Client: The target is the Photosynthesis system II assembly factor Ycf48/Hcf136-like domain-containing protein, from Anaerolineae. Target sequence: MLSLAISPHFAGDGILLAGTEANGLFRSDDRGRTWTRLGQEVIAGAVNSILLSPQFPTSADVLAMTGDELFVSRDGGQTWSQWATELNLAEGLAAVAAPQGLAPGAPLLVGLLDGRVLYS
The binder is a nanobody, numbered sequentially along its chain. Starting sequence: QVQLQESGGGSVQPGGSLTLSCAASGYTSSILLMGWFRQAPGKENEGVAAIMASNGYTTYADSVKGRFTISRDNAKDTVYLRMNSLKPEDTAIYYCASYGADEETGVPVVYWGQGTQVTVSS

The predicted pose of the binder on its target:
Amino acid sequence: MLSLAISPHFAGDGILLAGTEANGLFRSDDRGRTWTRLGQEVIAGAVNSILLSPQFPTSADVLAMTGDELFVSRDGGQTWSQWATELNLAEGLAAVAAPQGLAPGAPLLVGLLDGRVLYS
Amino acid sequence: QVQLQESGGGSVQPGGSLTLSCAASGYTSSILLMGWFRQAPGKENEGVAAIMASNGYTTYADSVKGRFTISRDNAKDTVYLRMNSLKPEDTAIYYCASYGADEETGVPVVYWGQGTQVTVSS
Repeated sequence: MLSLAISPHFAGDGILLAGTEANGLFRSDDRGRTWTRLGQEVIAGAVNSILLSPQFPTSADVLAMTGDELFVSRDGGQTWSQWATELNLAEGLAAVAAPQGLAPGAPLLVGLLDGRVLYS
Repeated sequence: QVQLQESGGGSVQPGGSLTLSCAASGYTSSILLMGWFRQAPGKENEGVAAIMASNGYTTYADSVKGRFTISRDNAKDTVYLRMNSLKPEDTAIYYCASYGADEETGVPVVYWGQGTQVTVSS
């Protein structure tokens, strides 16, 4: 099962990101004609949710949710770091929302598999 | 793995309306996004509209906002493009696309329809 995120300007820029069950994260800049794997040194396995900045691609922030980690890129998926490391995510992640976008310091709502909702 | 069948193209005068349909068959449970693209003579393929299967989120090219509406019939795995207030610059071959997972490998894949001609002229 894939997760999929499209650029807010997808009709014009053709940018999509896809999270896979076992092979990490991919990006296409050509409406899905070709795909490049992203973050393979740090993001392995499942990517179950992807959020793009509301200003993407002008703001190149991307959030990727794995089974138990949150990763952020500030360069459109070329490099990645962990986000929300202060939260205990060991129960596993069900959902993530970024109601104010993905800028540094922006709050995240994080749903765990056990039903709890954490705030970052 | 996914087959797409477009219909509804044709000729209309400026200001007219058409509705395009795209029916998906095959491994349709994998479809996450469906969209419409178009290619006019002498121009590159461009996006027109797309709809996410999971939540119904839609996006439109600026040139068609307010005139075109994309919608999806979940029960039939069919998307529609209702085109109102058509202009000569909307003349193009319109292609349906579906985005999902390859059935065997699980990696991202796009499938395209054969295209349907829309012609807007006096």
All structures and binding effects discussed here are computed predictions; none has been measured. The first round is P108F + V110T, two replacements in CDR3. How does the pair fare?

Consultant: It is predicted to bind far worse, so the starting design stays the running best. There, P108 lies against the target's L2, A18, F26 and W35, and V110 touches its G32. With F108 and T110 the model settles on no trustworthy placement, so there are no new contacts to read. The bulkier F may not fit where P sat, and T brings polarity to V's place, but the round cannot separate the two.

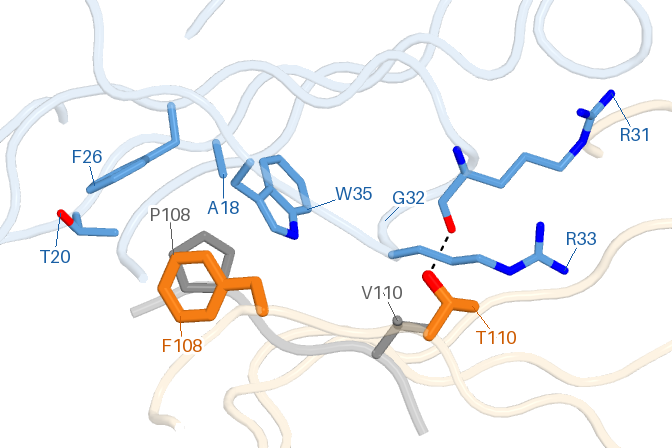
P108F + V110T, with the old side chains in gray, the new ones in orange and the target's residues, including A18, F26, G32 and W35, in blue. Throughout, dashed lines are the polar contacts of just the one model drawn; some don't hold up in repeat predictions, and the text doesn't count them.

Client: Next is S54N, a single replacement in CDR2, again on the starting design.

Consultant: This one is predicted to bind better, and N54 is carried forward in the new running best. Yet neither S54 nor N54 has a lasting contact with the target. The differences appear elsewhere: the binder's L32 and A101 now touch the target's M1 instead of L2, while P108 trades L2 for T20. These small shifts don't clearly explain the gain.

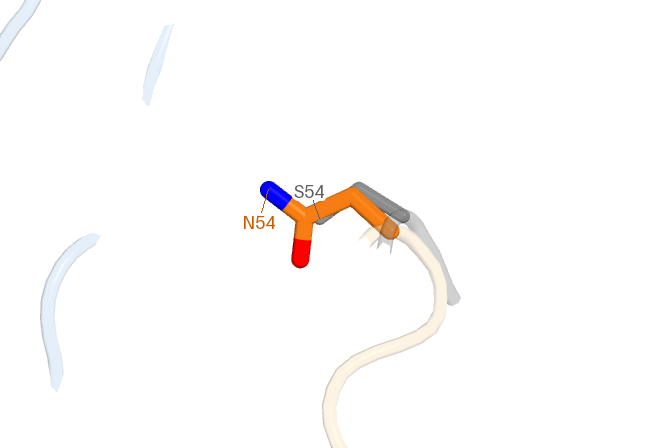
S54N in close-up, with no target residue near enough to be drawn.

Client: With N54 in place, the round is S30R in CDR1 plus V110E in CDR3.

Consultant: The pair is predicted to bind far more weakly, and the running best is unchanged. S30 only grazes the target's M1, while V110 rests on G32. Neither R30 nor E110 can be placed with confidence. E puts a charge where an uncharged, nonpolar side chain sat, which is a likely source of trouble, though R30 changed at the same time.

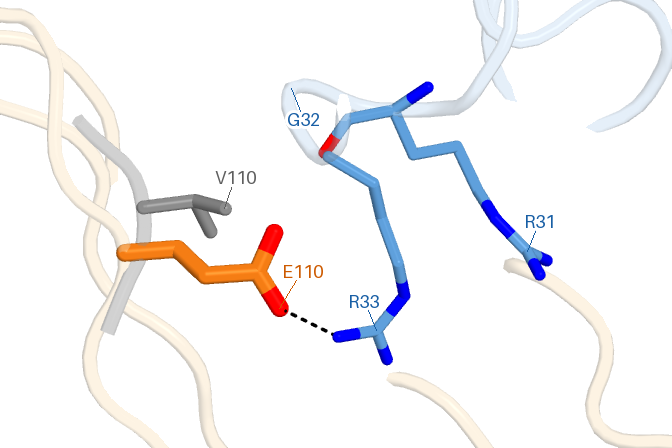
V110E beside the target's R31, G32 and R33.

Client: Then V110A, alone.

Consultant: The prediction is about level with the running best, so V110 is kept. A110 still touches the target's G32. Around it, V107 picks up F26 and the binder's W112 picks up R31, but Y99 loses its contact with F10. A is smaller than V yet still nonpolar, which probably explains why the site tolerates it.

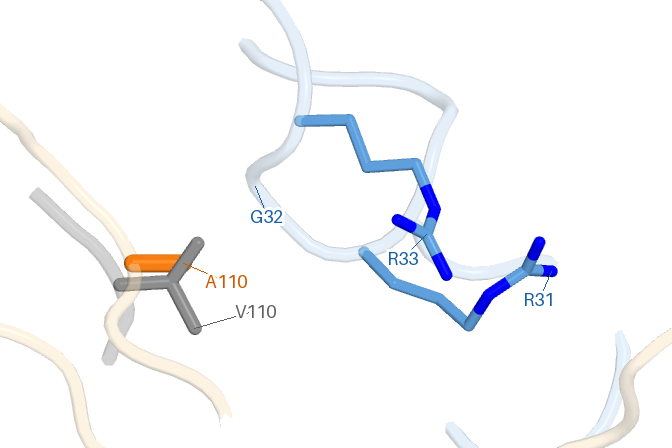
V110A beside the target's R31, G32 and R33.

Client: Now L32Q in CDR1 plus T59V in CDR2.

Consultant: Together they are predicted to bind better, and both Q32 and V59 join the running best. L32 touched the target's M1, S3 and L4; Q32 touches L2 and L4. V59 keeps the contacts T59 had, with I6 and F10. Elsewhere, A101 moves from M1 to L2, P108 swaps T20 for L2, and V107 reaches F26. V is less polar than T, which should suit the company of I6 and F10, but the round doesn't say how much each replacement contributes.

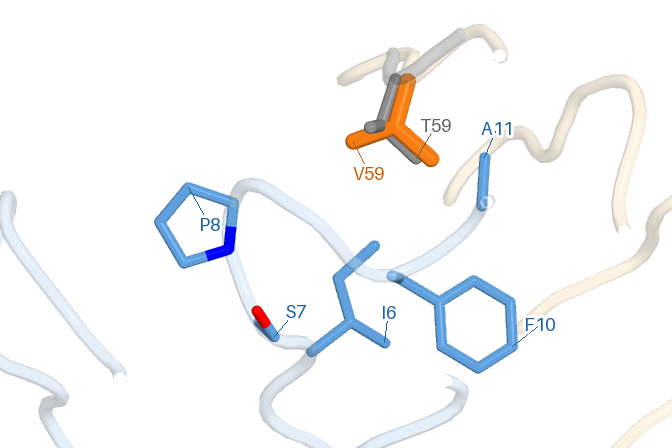
T59V among the target's I6, S7, P8, F10 and A11.

Client: On that design, the round is Y57W in CDR2 plus V110Y in CDR3.

Consultant: This is expected to hurt badly, and neither replacement is kept. Y57 sits against the target's I6 and V110 against G32; in the variant, neither new side chain has a reliable position. Both replacements add bulk, so crowding is a fair guess, but the fault could lie with either or both.

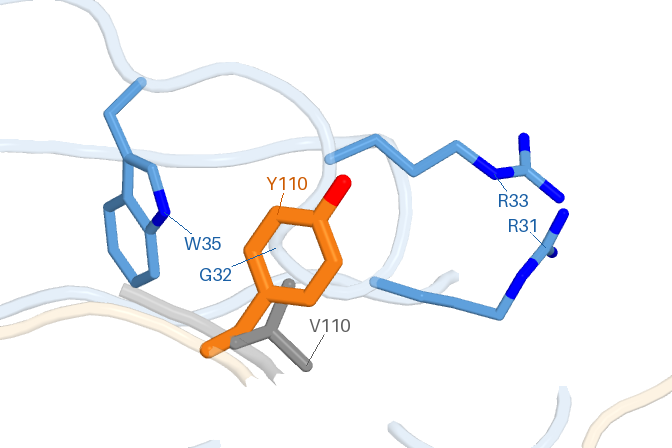
V110Y, laid onto the earlier design's pose, near the target's R31, G32, R33 and W35.

Client: S30G in CDR1 plus V110M in CDR3?

Consultant: Again the variant is predicted to bind far worse, and the running best stands. S30 has only a marginal contact with the target's M1, whereas V110 touches G32. No dependable arrangement emerges for G30 or M110. M is nonpolar like V but longer, so length may matter at 110; the change at 30 leaves that unproven.

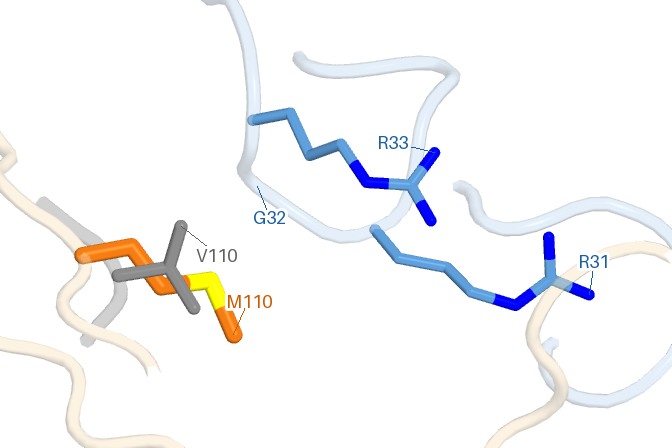
V110M beside the target's R31, G32 and R33.

Client: Y99N, by itself, in CDR3.

Consultant: It is predicted to bind far more weakly, so Y99 remains. Y99 lies against the target's F10, L16 and R31, and its side chain hydrogen-bonds to the backbone of R31. N99 yields no trustworthy pose. N is polar but lacks the aromatic ring, and losing that broad surface is the likely cost. Because this replacement stands alone, the loss can be traced to position 99.

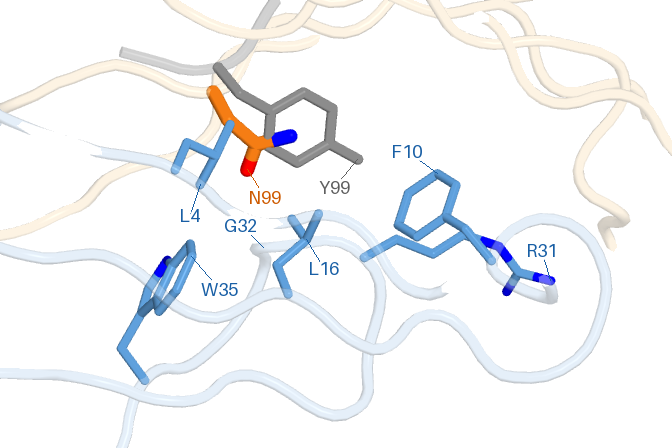
Y99N near the target's L4, F10, L16, R31, G32 and W35.

Client: L33I in CDR1 together with A50F in CDR2?

Consultant: No real change is predicted, and the running best keeps L33 and A50. I33 holds on to the target's L4 and I6 but loses F10, which F50 still touches along with I6 and A11. Q32 gains hydrogen bonds to the backbone of L2 and L4, and the binder's N45 gains one to R31. Against that, M52 loses L4, while V107 and P108 both lose F26. Gains and losses may simply offset each other.

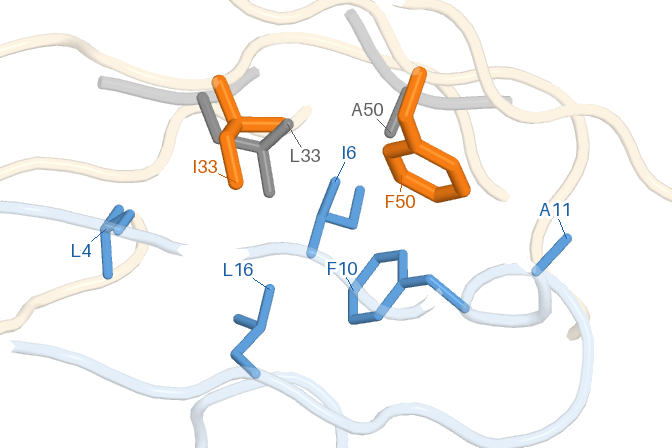
L33I + A50F among the target's L4, I6, F10, A11 and L16.

Client: S30T in CDR1 plus G106D in CDR3.

Consultant: The pair is predicted to bind worse, though not drastically so, and is dropped. T30 has no lasting contact. G106 merely skirts the target's L2 and T20, while D106 meets T20 and E21 and hydrogen-bonds to N23 and to the backbone of E21 and A22. Even so, D106 sits close to E21, another negative charge, and that repulsion may outweigh the new bonds. V107 also loses F26.

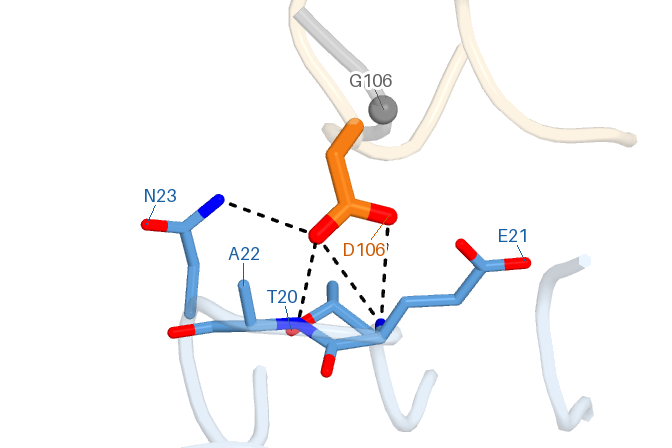
G106D beside the target's T20, E21, A22 and N23.

Client: Y57E in CDR2 with V107I in CDR3?

Consultant: This round is predicted to bind far worse, and the running best is untouched. Y57's contact with the target's I6 disappears, and E57 finds no steady replacement. I107 keeps F26 and adds N23, but L33 and Y99 both lose F10. Putting a charge beside greasy I6 is the likelier problem, since I107 loses nothing itself, but the two changes were not tested apart.

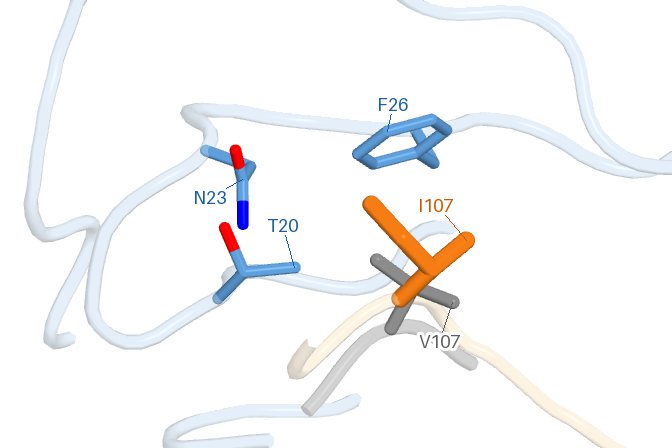
V107I beside the target's T20, N23 and F26.

Client: L33F in CDR1 plus Y57H in CDR2.

Consultant: Another large predicted loss, so L33 and Y57 stay. L33 touches the target's L4, I6 and F10, and Y57 touches I6. The model offers no convincing placement for F33 or H57. F is larger than L and H more polar than Y, so either could disturb this nonpolar patch; the round can't say which does.

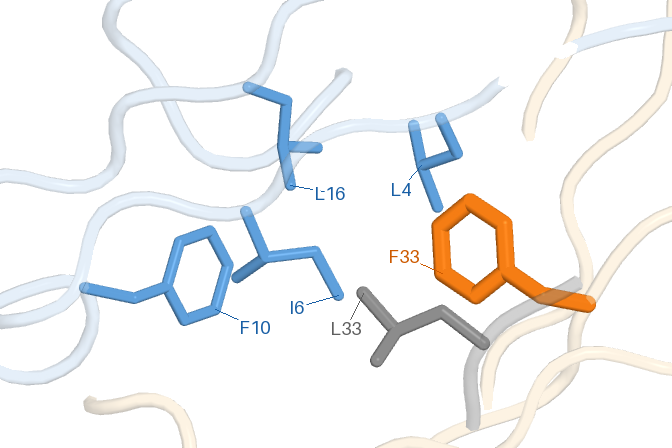
L33F near the target's L4, I6, F10 and L16.

Client: L33A in CDR1 plus V107L in CDR3?

Consultant: The combination is predicted to bind better, and A33 and L107 enter the running best. A33 gives up most of L33's contacts, keeping only a light touch on the target's L4. L107 retains V107's contact with F26 and adds N23. The larger nonpolar side chain at 107 may help against F26, but how the benefit divides between the two positions is unknown.

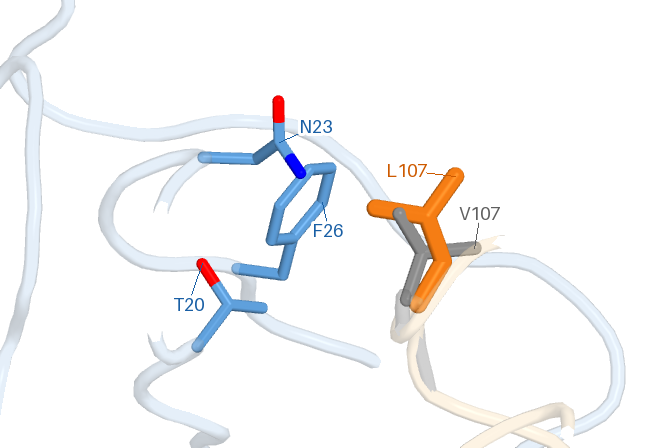
V107L beside the target's T20, N23 and F26.

Client: From there, A33F, alone in CDR1.

Consultant: It is predicted to bind far more weakly, and A33 stays. F33 actually gains contacts, with the target's L4, I6 and L16. Its neighbours pay: M52 loses L4, Y57 loses I6 and V59 loses P8. The added bulk probably disturbs the surrounding fit, a reminder that more contacts at one position need not mean better binding.

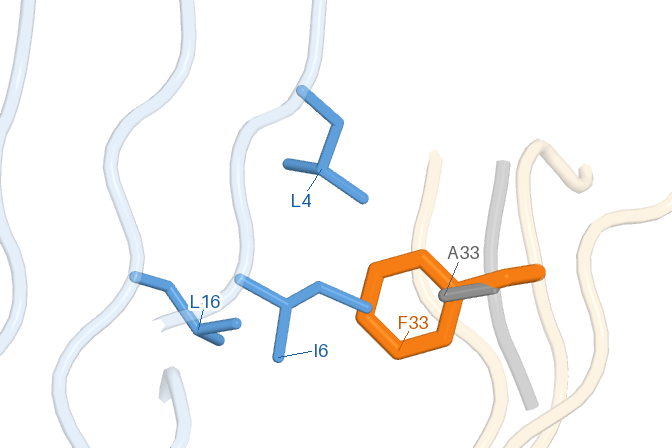
A33F beside the target's L4, I6 and L16.

Client: V59M in CDR2 plus P108W in CDR3.

Consultant: The forecast is far weaker binding, and the running best holds. V59 touches the target's I6, P8 and F10; P108 touches L2, A18, F26 and W35. Neither M59 nor W108 gets a credible position. Both are larger than what they replace, so poor fit is plausible, with the blame unassigned.

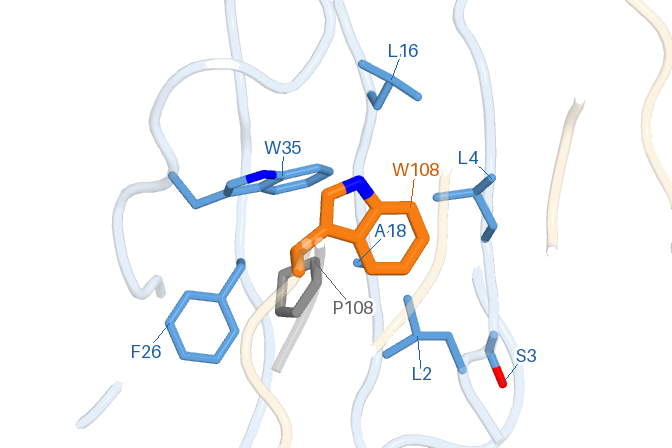
P108W, laid onto the earlier design's pose, near the target's L2, A18, F26 and W35.

Client: S30P in CDR1 and A50K in CDR2?

Consultant: They are predicted to bind far worse together, and both are rejected. Neither S30 nor P30 has a steady contact. A50 rests on the target's F10, but K50 only skims L2, and the whole binder adopts a different pose. A long, charged K is a poor match for F10, which may contribute to the shift.

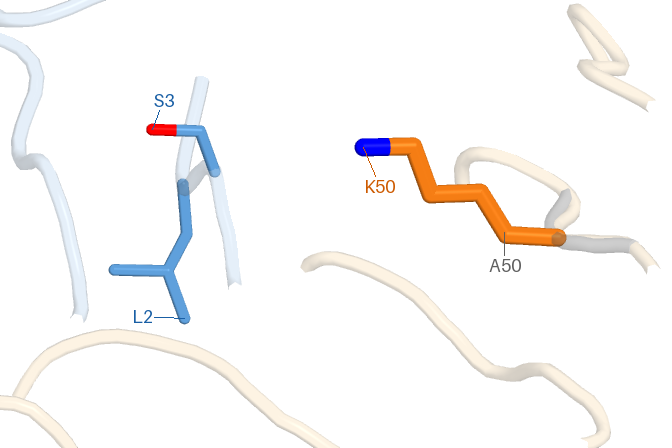
A50K, with the old binder laid onto the new pose, near the target's L2 and S3.

Client: A33W, on its own in CDR1.

Consultant: This is expected to hurt severely, so A33 is retained. A33's light touch on the target's L4 gives way to a W33 that the model cannot place reliably. W is far larger than A, and size is the natural suspect.

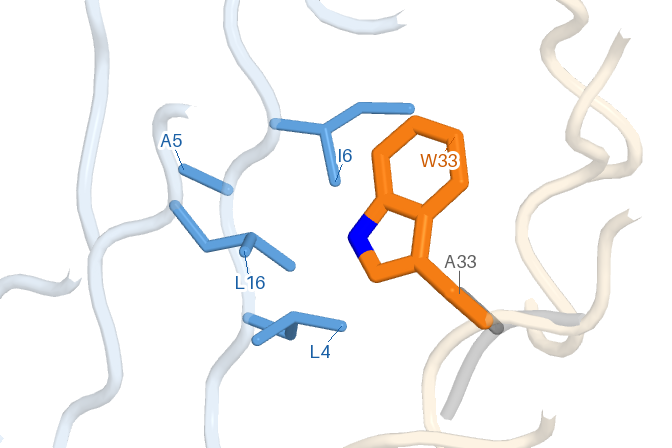
A33W, laid onto the earlier design's pose, near the target's L4, A5, I6 and L16.

Client: And A50H + M52Y, both in CDR2?

Consultant: The pair is predicted to bind worse, and the running best keeps A50 and M52. H50 still touches the target's F10. Y52 exchanges M52's contact with L4 for one with A5, keeps I6, and hydrogen-bonds to I6's backbone. Y99 gains L4 and P108 gains T20, but Y57 loses I6, and V59 and Y99 lose F10. The larger, more polar side chains may unsettle these nonpolar contacts, though the round doesn't isolate either one.

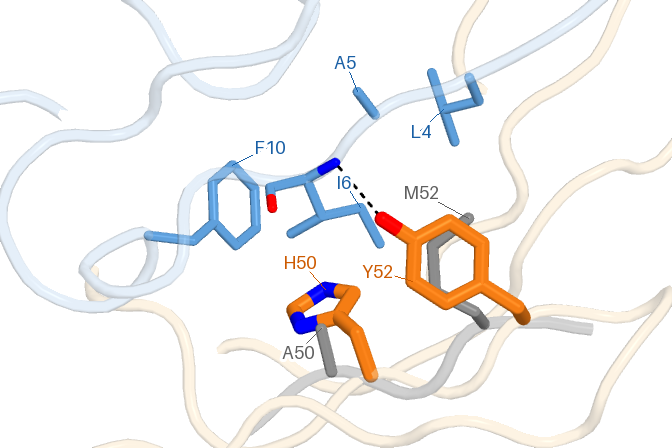
A50H + M52Y near the target's L4, A5, I6 and F10.

Client: Where does that leave the design?

Consultant: The overall best carries L32Q, L33A, S54N, T59V and V107L, and is predicted to bind far better than the start. Final sequence: QVQLQESGGGSVQPGGSLTLSCAASGYTSSIQAMGWFRQAPGKENEGVAAIMANNGYTVYADSVKGRFTISRDNAKDTVYLRMNSLKPEDTAIYYCASYGADEETGLPVVYWGQGTQVTVSS

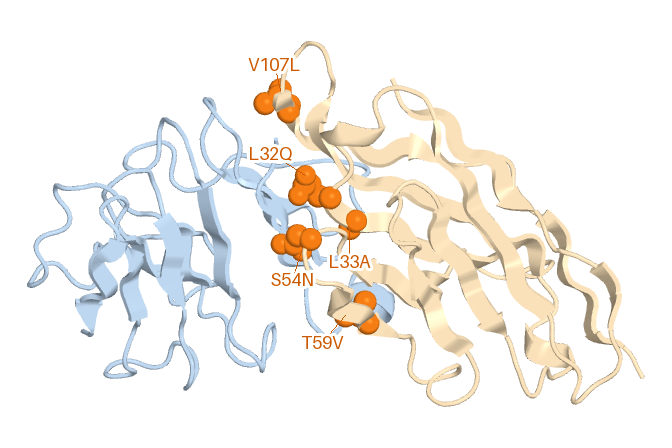
The whole final complex, with the target in pale blue, the binder in pale orange and the side chains that differ from the start as orange spheres.

Client: What does this target want from a binder?

Consultant: The predictions favor a mostly nonpolar surface with a few well-placed polar groups. Y99 is the clearest anchor: its ring meets the target's F10, L16 and R31, its side chain bonds to R31's backbone, and N fails there. P108 covers L2, A18, F26 and W35; F and W both came with large losses, though always alongside another replacement.

In CDR2, V59 suits I6, P8 and F10, and M52 serves L4 and I6. Y57 is best kept against I6, since W, E and H all appeared in failing pairs. A50 fits at F10; F was tolerated beside L33I, while K and H sat in losing pairs. Position 33 favors a small A in the final setting, where F and W each fail alone. Q32 works beside L2 and L4.

At 107, L looks suitable against F26 and N23. At 110, facing G32, small nonpolar V or A is the safe choice; T, E, Y and M all occurred in failing pairs. Avoid an acidic side chain at 106, near the target's E21, although that warning comes from a paired round. N54 is worth keeping, even though its contacts don't explain why.